Side-chain substitutions in a minibinder against an EVE domain-containing protein

The target, an EVE domain-containing protein from Bacteroidota, or possibly one domain of it, has this sequence: MCSMHSGAHNLEHLTKHASLAVGVRRSELREGDVLMLYTRNSVYTARFLGKGRFAVTGGWFDLNTGSPDEIAITGSTWGGKCIHRELVASPGMRVEFGNRVVTSVLQRVVRIPATLLN

The starting binder, 74 residues long, has this sequence: MSAKEYALKGLKTAKEAAGISDEKFKKIVEIYNKIMKEADGVSEEEQLKVLKRYEDELLKYSKIALIILYFVLQ

The site has two parts. The binder's first helix lies against target strands bearing Y38, V43, T45, R47 and T57, and reaches the loop from T39 to N41. Its third and fourth helices meet the target's helical L11, L14 and T15, the loop from A18 to L20, and the strand bearing R108, V110 and I112. All structures and binding effects here are computational predictions, with no experimental measurements behind them. Each candidate carries one substitution and is compared with the parent sequence, meaning the best design so far.

The first candidate carries A17→V in the binder's first helix, and it plausibly binds the target far better. Alanine packs against target T45, and its backbone makes a hydrogen bond to R47. Valine keeps both contacts and extends the packing to R47 and T57. Its two extra methyl groups probably fill space against the strands that alanine leaves empty, outweighing small packing losses at binder T13 and I67. V17 is carried forward.

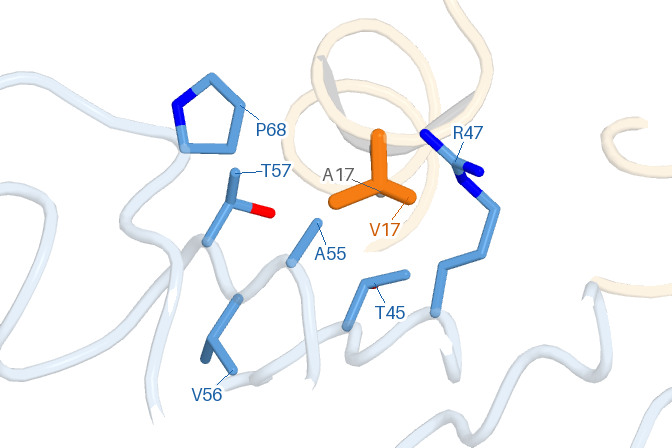
A17→V beside target T45, R47 and T57, with the old side chain in gray, the new one in orange and target residues in blue. Only one of the repeated predictions is pictured each time, with dashes for its possible hydrogen bonds; only those that persist from model to model count as bonds in the text.

The binder with E16→K, one position earlier in that helix, should bind more tightly than the parent sequence. Glutamate rests against target T57, whereas lysine rests against P68, and binder T13 regains a contact with G58. The long hydrocarbon stem of lysine suits a proline ring, although the reversal of charge may also contribute. K16 is carried forward.

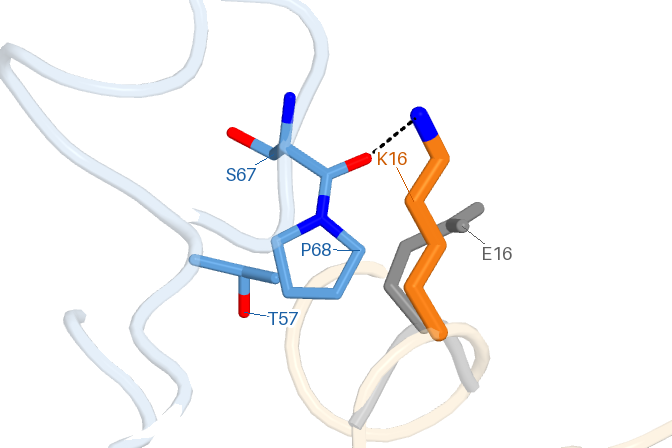
E16→K with target T57, S67 and P68.

Next comes I64→E, in the fourth helix, and predicted binding worsens sharply. Isoleucine packs against target I112. With glutamate, the complex cannot be modelled reliably, so there are no new contacts to interpret. A likely cause is the cost of stripping water from a charged group to place it against a hydrocarbon surface. The parent sequence keeps I64.

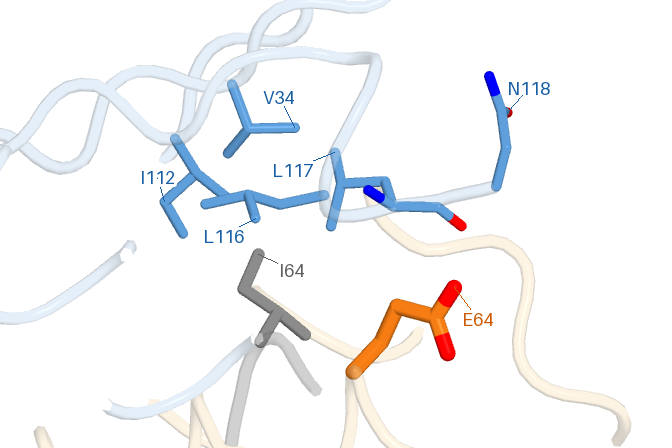
I64→E with target V34, I112, L116 and L117.

When the same position is modified through I64→L, predicted affinity falls. Leucine touches target L117 instead of I112. The two isomers are equally large and similarly hydrophobic, but they branch at different carbons, so the result suggests that shape matters here as well as nonpolar character. Leucine is not adopted.

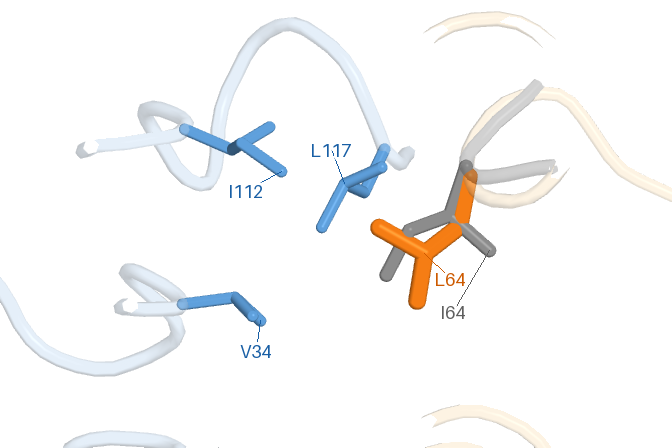
I64→L with target V34, I112 and L117.

With K9→E in the first helix, the binder plausibly binds the target worse. Both side chains pack against target V43, but glutamate brings a negative charge close to target D62, and repulsion may explain the decline. Elsewhere, binder K16 gains a salt bridge to D62, while binder T13 loses its contact with G58. K9 stays.

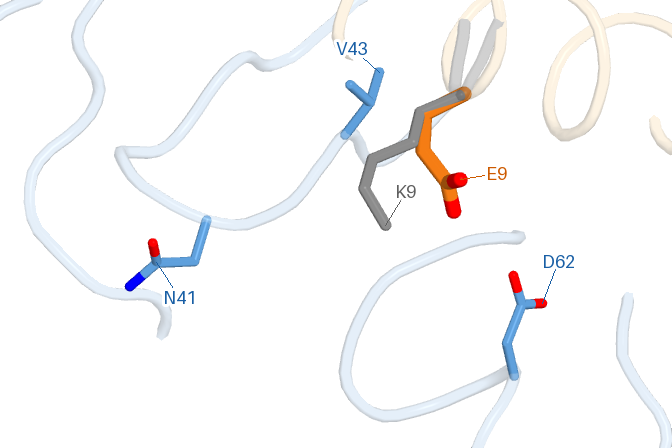
K9→E with target N41, V43 and D62.

The candidate with Q74→D, at the binder's C-terminus, should bind far less tightly than the parent sequence. Glutamine and aspartate both only graze target R108, so the new negative charge finds no firm partner in that arginine. Binder K16 again pairs with target D62. These contacts do not explain so large a loss, and Q74 is retained.

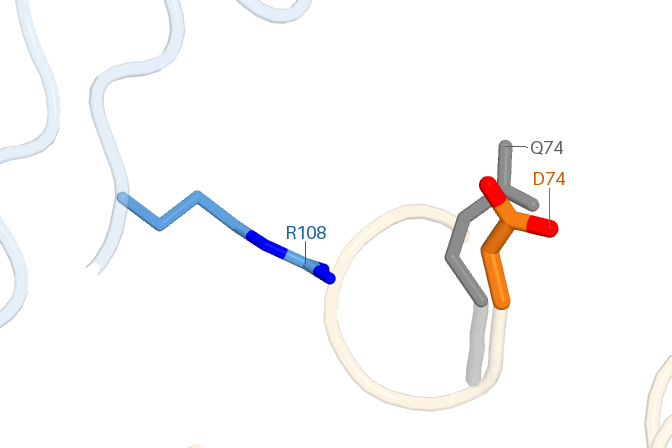
Q74→D with target R108.

For F71→Y, in the fourth helix, the prediction is that binding worsens greatly. Phenylalanine nestles among target A18, S19, L20 and V110, with a hydrogen bond from its backbone to R108. Tyrosine preserves all of this and adds hydrogen bonds to the backbone of T15 and A18. Binder I67 also regains contact with A18, and the salt bridge from K16 to target D62 appears once more.

More contacts need not mean better binding. A hydroxyl must give up water to enter a pocket, and here it may also crowd a space that already fits phenylalanine. The parent sequence keeps F71.

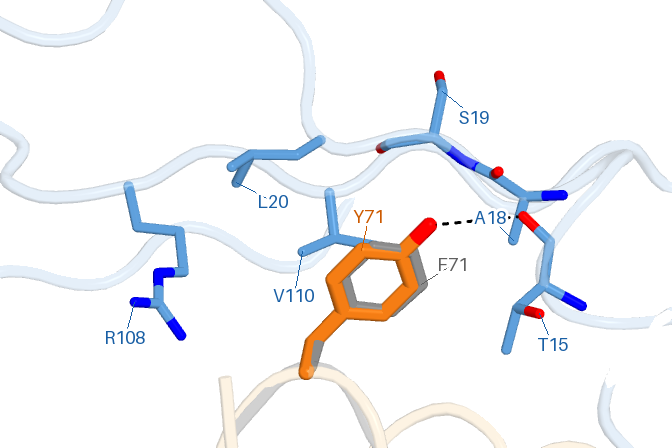
F71→Y with target T15, A18, S19, L20, R108 and V110.

Through M36→F, in the binder's second helix, predicted affinity rises. This position is distinct from the target's own M36, and neither methionine nor phenylalanine makes lasting contact with the target. The aromatic ring might steady the binder's fold, but the interface itself offers no explanation. F36 joins V17 and K16 in the parent sequence.

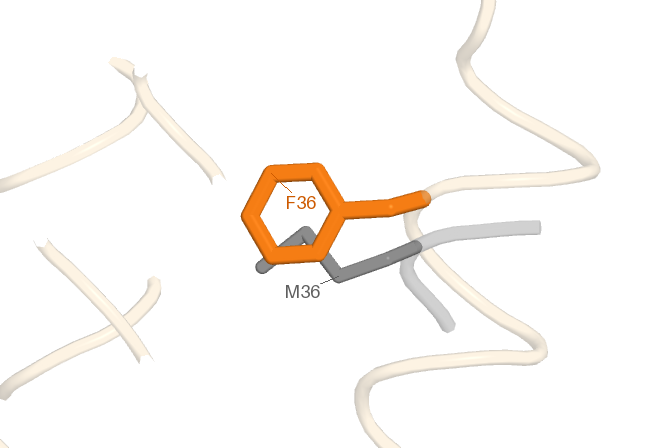
M36→F in the binder, with no target residue near enough to be drawn.

With M1→N at the binder's N-terminus, binding is plausibly weaker. Methionine lies along target N41 and S42. Asparagine gives up that packing and makes a hydrogen bond to the backbone of R40. An exposed hydrogen bond competes with water, and this one apparently does not replace the surface covered by the longer side chain. M1 stays.

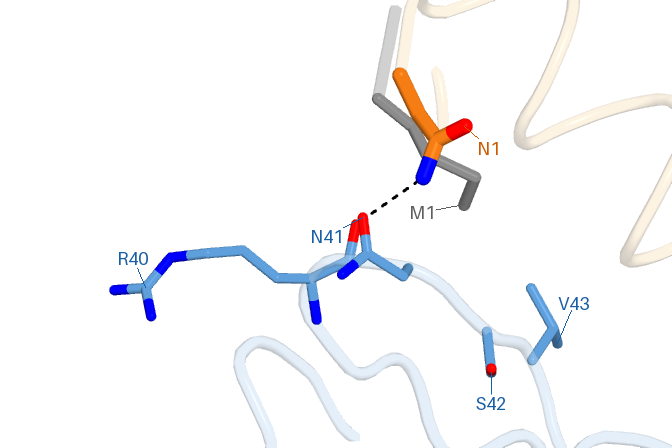
M1→N with target R40, N41, S42 and V43.

The binder with E55→Q, in the third helix, should bind about as tightly as the parent sequence. Glutamate packs against target N10 and L11 and accepts a hydrogen bond from the L11 backbone. Glutamine loses the packing but keeps a hydrogen bond to that backbone, which suggests that the bond matters more than the charge. With nothing gained, E55 remains.

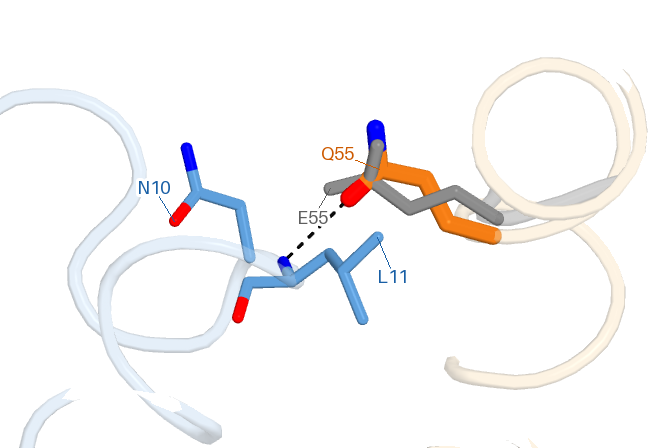
E55→Q with target N10 and L11.

The next substitution is I64→Y, and modelled binding worsens. Tyrosine reaches target V34 and L117 but, like leucine, loses the contact with I112. All three replacements are consistent with a position that prefers a compact, nonpolar side chain shaped to meet I112. Isoleucine stays.

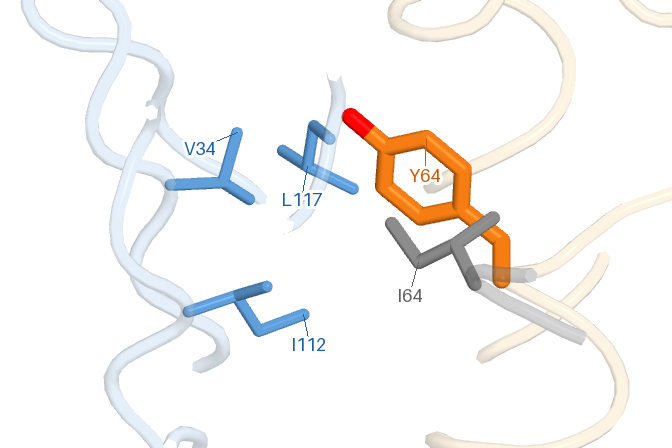
I64→Y with target V34, I112 and L117.

When K9→E is introduced again, now in the parent sequence containing F36, predicted affinity holds roughly steady. Glutamate still takes over lysine's packing on target V43 and still sits near the like charge of D62. This time binder M1 gains a backbone-to-backbone hydrogen bond with target R40. Any repulsion therefore seems modest or easily offset. Glutamate helps in neither setting, and K9 is retained.

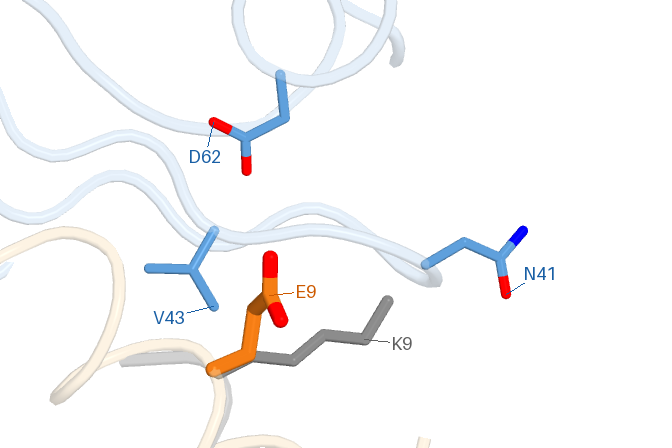
K9→E in the F36 binder, with target N41, V43 and D62.

With K63→L in the fourth helix, the binder plausibly binds far worse. Lysine packs against target H9 and L14, and forms hydrogen bonds to H9 and the backbone of N118. Leucine loses all of these and settles against L116 and L117, while binder I64 also picks up L117. The new hydrophobic contacts appear to be a poor substitute for a side chain that both packs and donates hydrogen bonds. K63 stays.

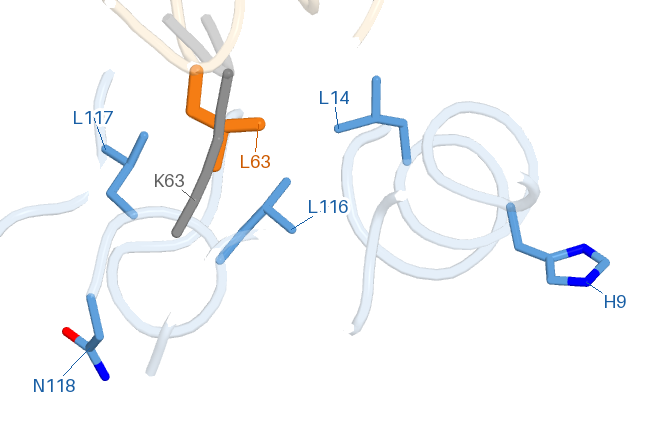
K63→L with target H9, L14, L116, L117 and N118.

The candidate with K63→H should bind about as well as the parent sequence. Histidine loses lysine's hydrogen bonds but keeps the packing on target H9 and L14 and bonds to the backbone of L116. Binder V17 and I64 gain contacts with target A55 and L117, respectively. Since histidine is usually uncharged, the comparison with leucine suggests that this packing and a backbone hydrogen bond matter more than a full positive charge. The tie leaves K63 in place.

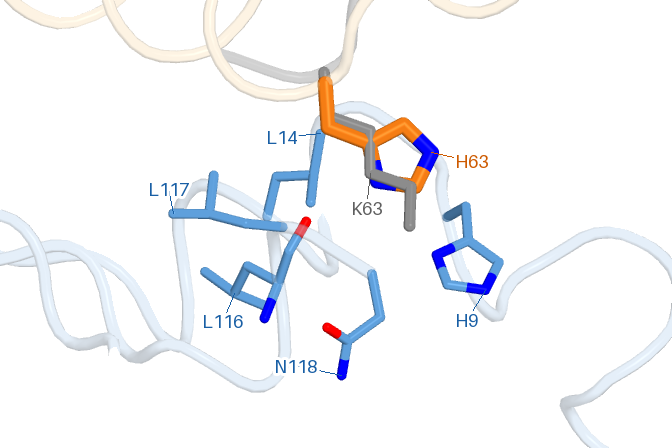
K63→H with target H9, L14, L116, L117 and N118.

For M1→S, computed binding worsens substantially. Methionine's packing on target N41 and S42 disappears, and serine holds no persistent contact in its place. Across the interface, binder I64 also shifts from target I112 to L117, so the loss may not be purely local. Together with asparagine, serine suggests that a short polar side chain cannot do methionine's job. M1 is kept.

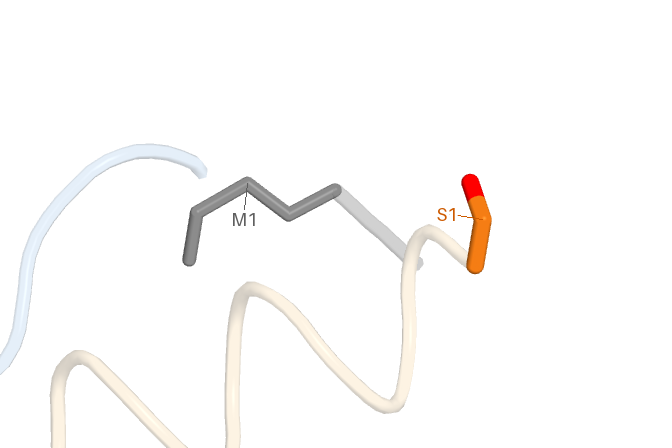
M1→S with the old binder laid onto the new pose and no target residue near enough to be drawn.

Through L51→I, in the third helix, predicted affinity stays about level. Both isomers pack against target L11, and the added contacts of binder I64 with L117 and V72 with Y38 bring no clear benefit. This position seems less particular about branching than position 64. L51 remains.

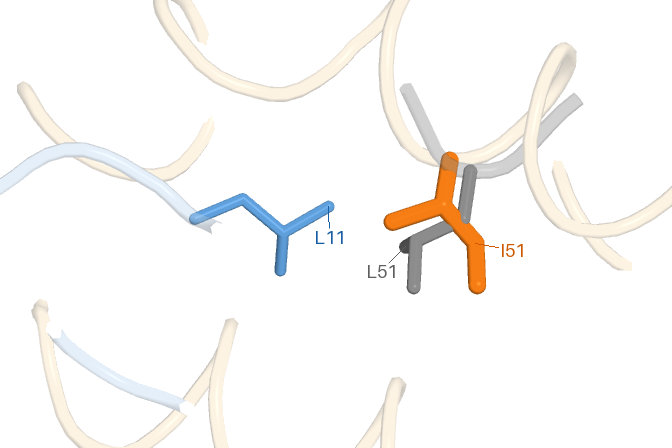
L51→I with target L11.

The best design overall combines A17→V, E16→K and M36→F. Its interface is modelled with confidence, and it is predicted to bind far better than the starting binder. Its sequence is: MSAKEYALKGLKTAKKVAGISDEKFKKIVEIYNKIFKEADGVSEEEQLKVLKRYEDELLKYSKIALIILYFVLQ

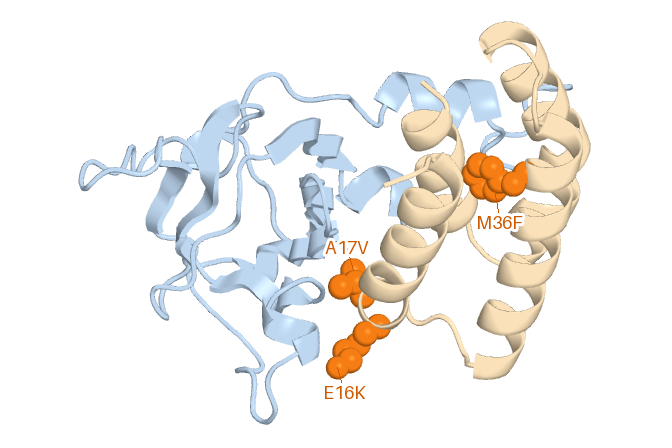
The final complex, with the target in pale blue, the binder in pale orange and the side chains that differ from the start as orange spheres.

Along the target's strands, the predictions favor valine over alanine at binder position 17, against T45 and R47, and lysine over glutamate at 16. The long side chain of binder M1 is preferred against the target's N41 and S42. Binder Y6 and T13 supply further packing and hydrogen bonds, though neither is varied here. Away from the interface, phenylalanine is favored at binder position 36.

In the other part of the site, the predictions favor isoleucine at 64 against target I112 and phenylalanine at 71 in the pocket beside L20 and V110. Position 63 suits lysine or histidine, which pack on target H9 and L14 while bonding to nearby backbone. Around target L11, leucine or isoleucine serves at 51, and glutamate or glutamine at 55. The changes to avoid are charge or altered shape at 64, a ring hydroxyl at 71, leucine at 63, short polar residues at 1 and aspartate at 74, while glutamate at 9 is at best neutral.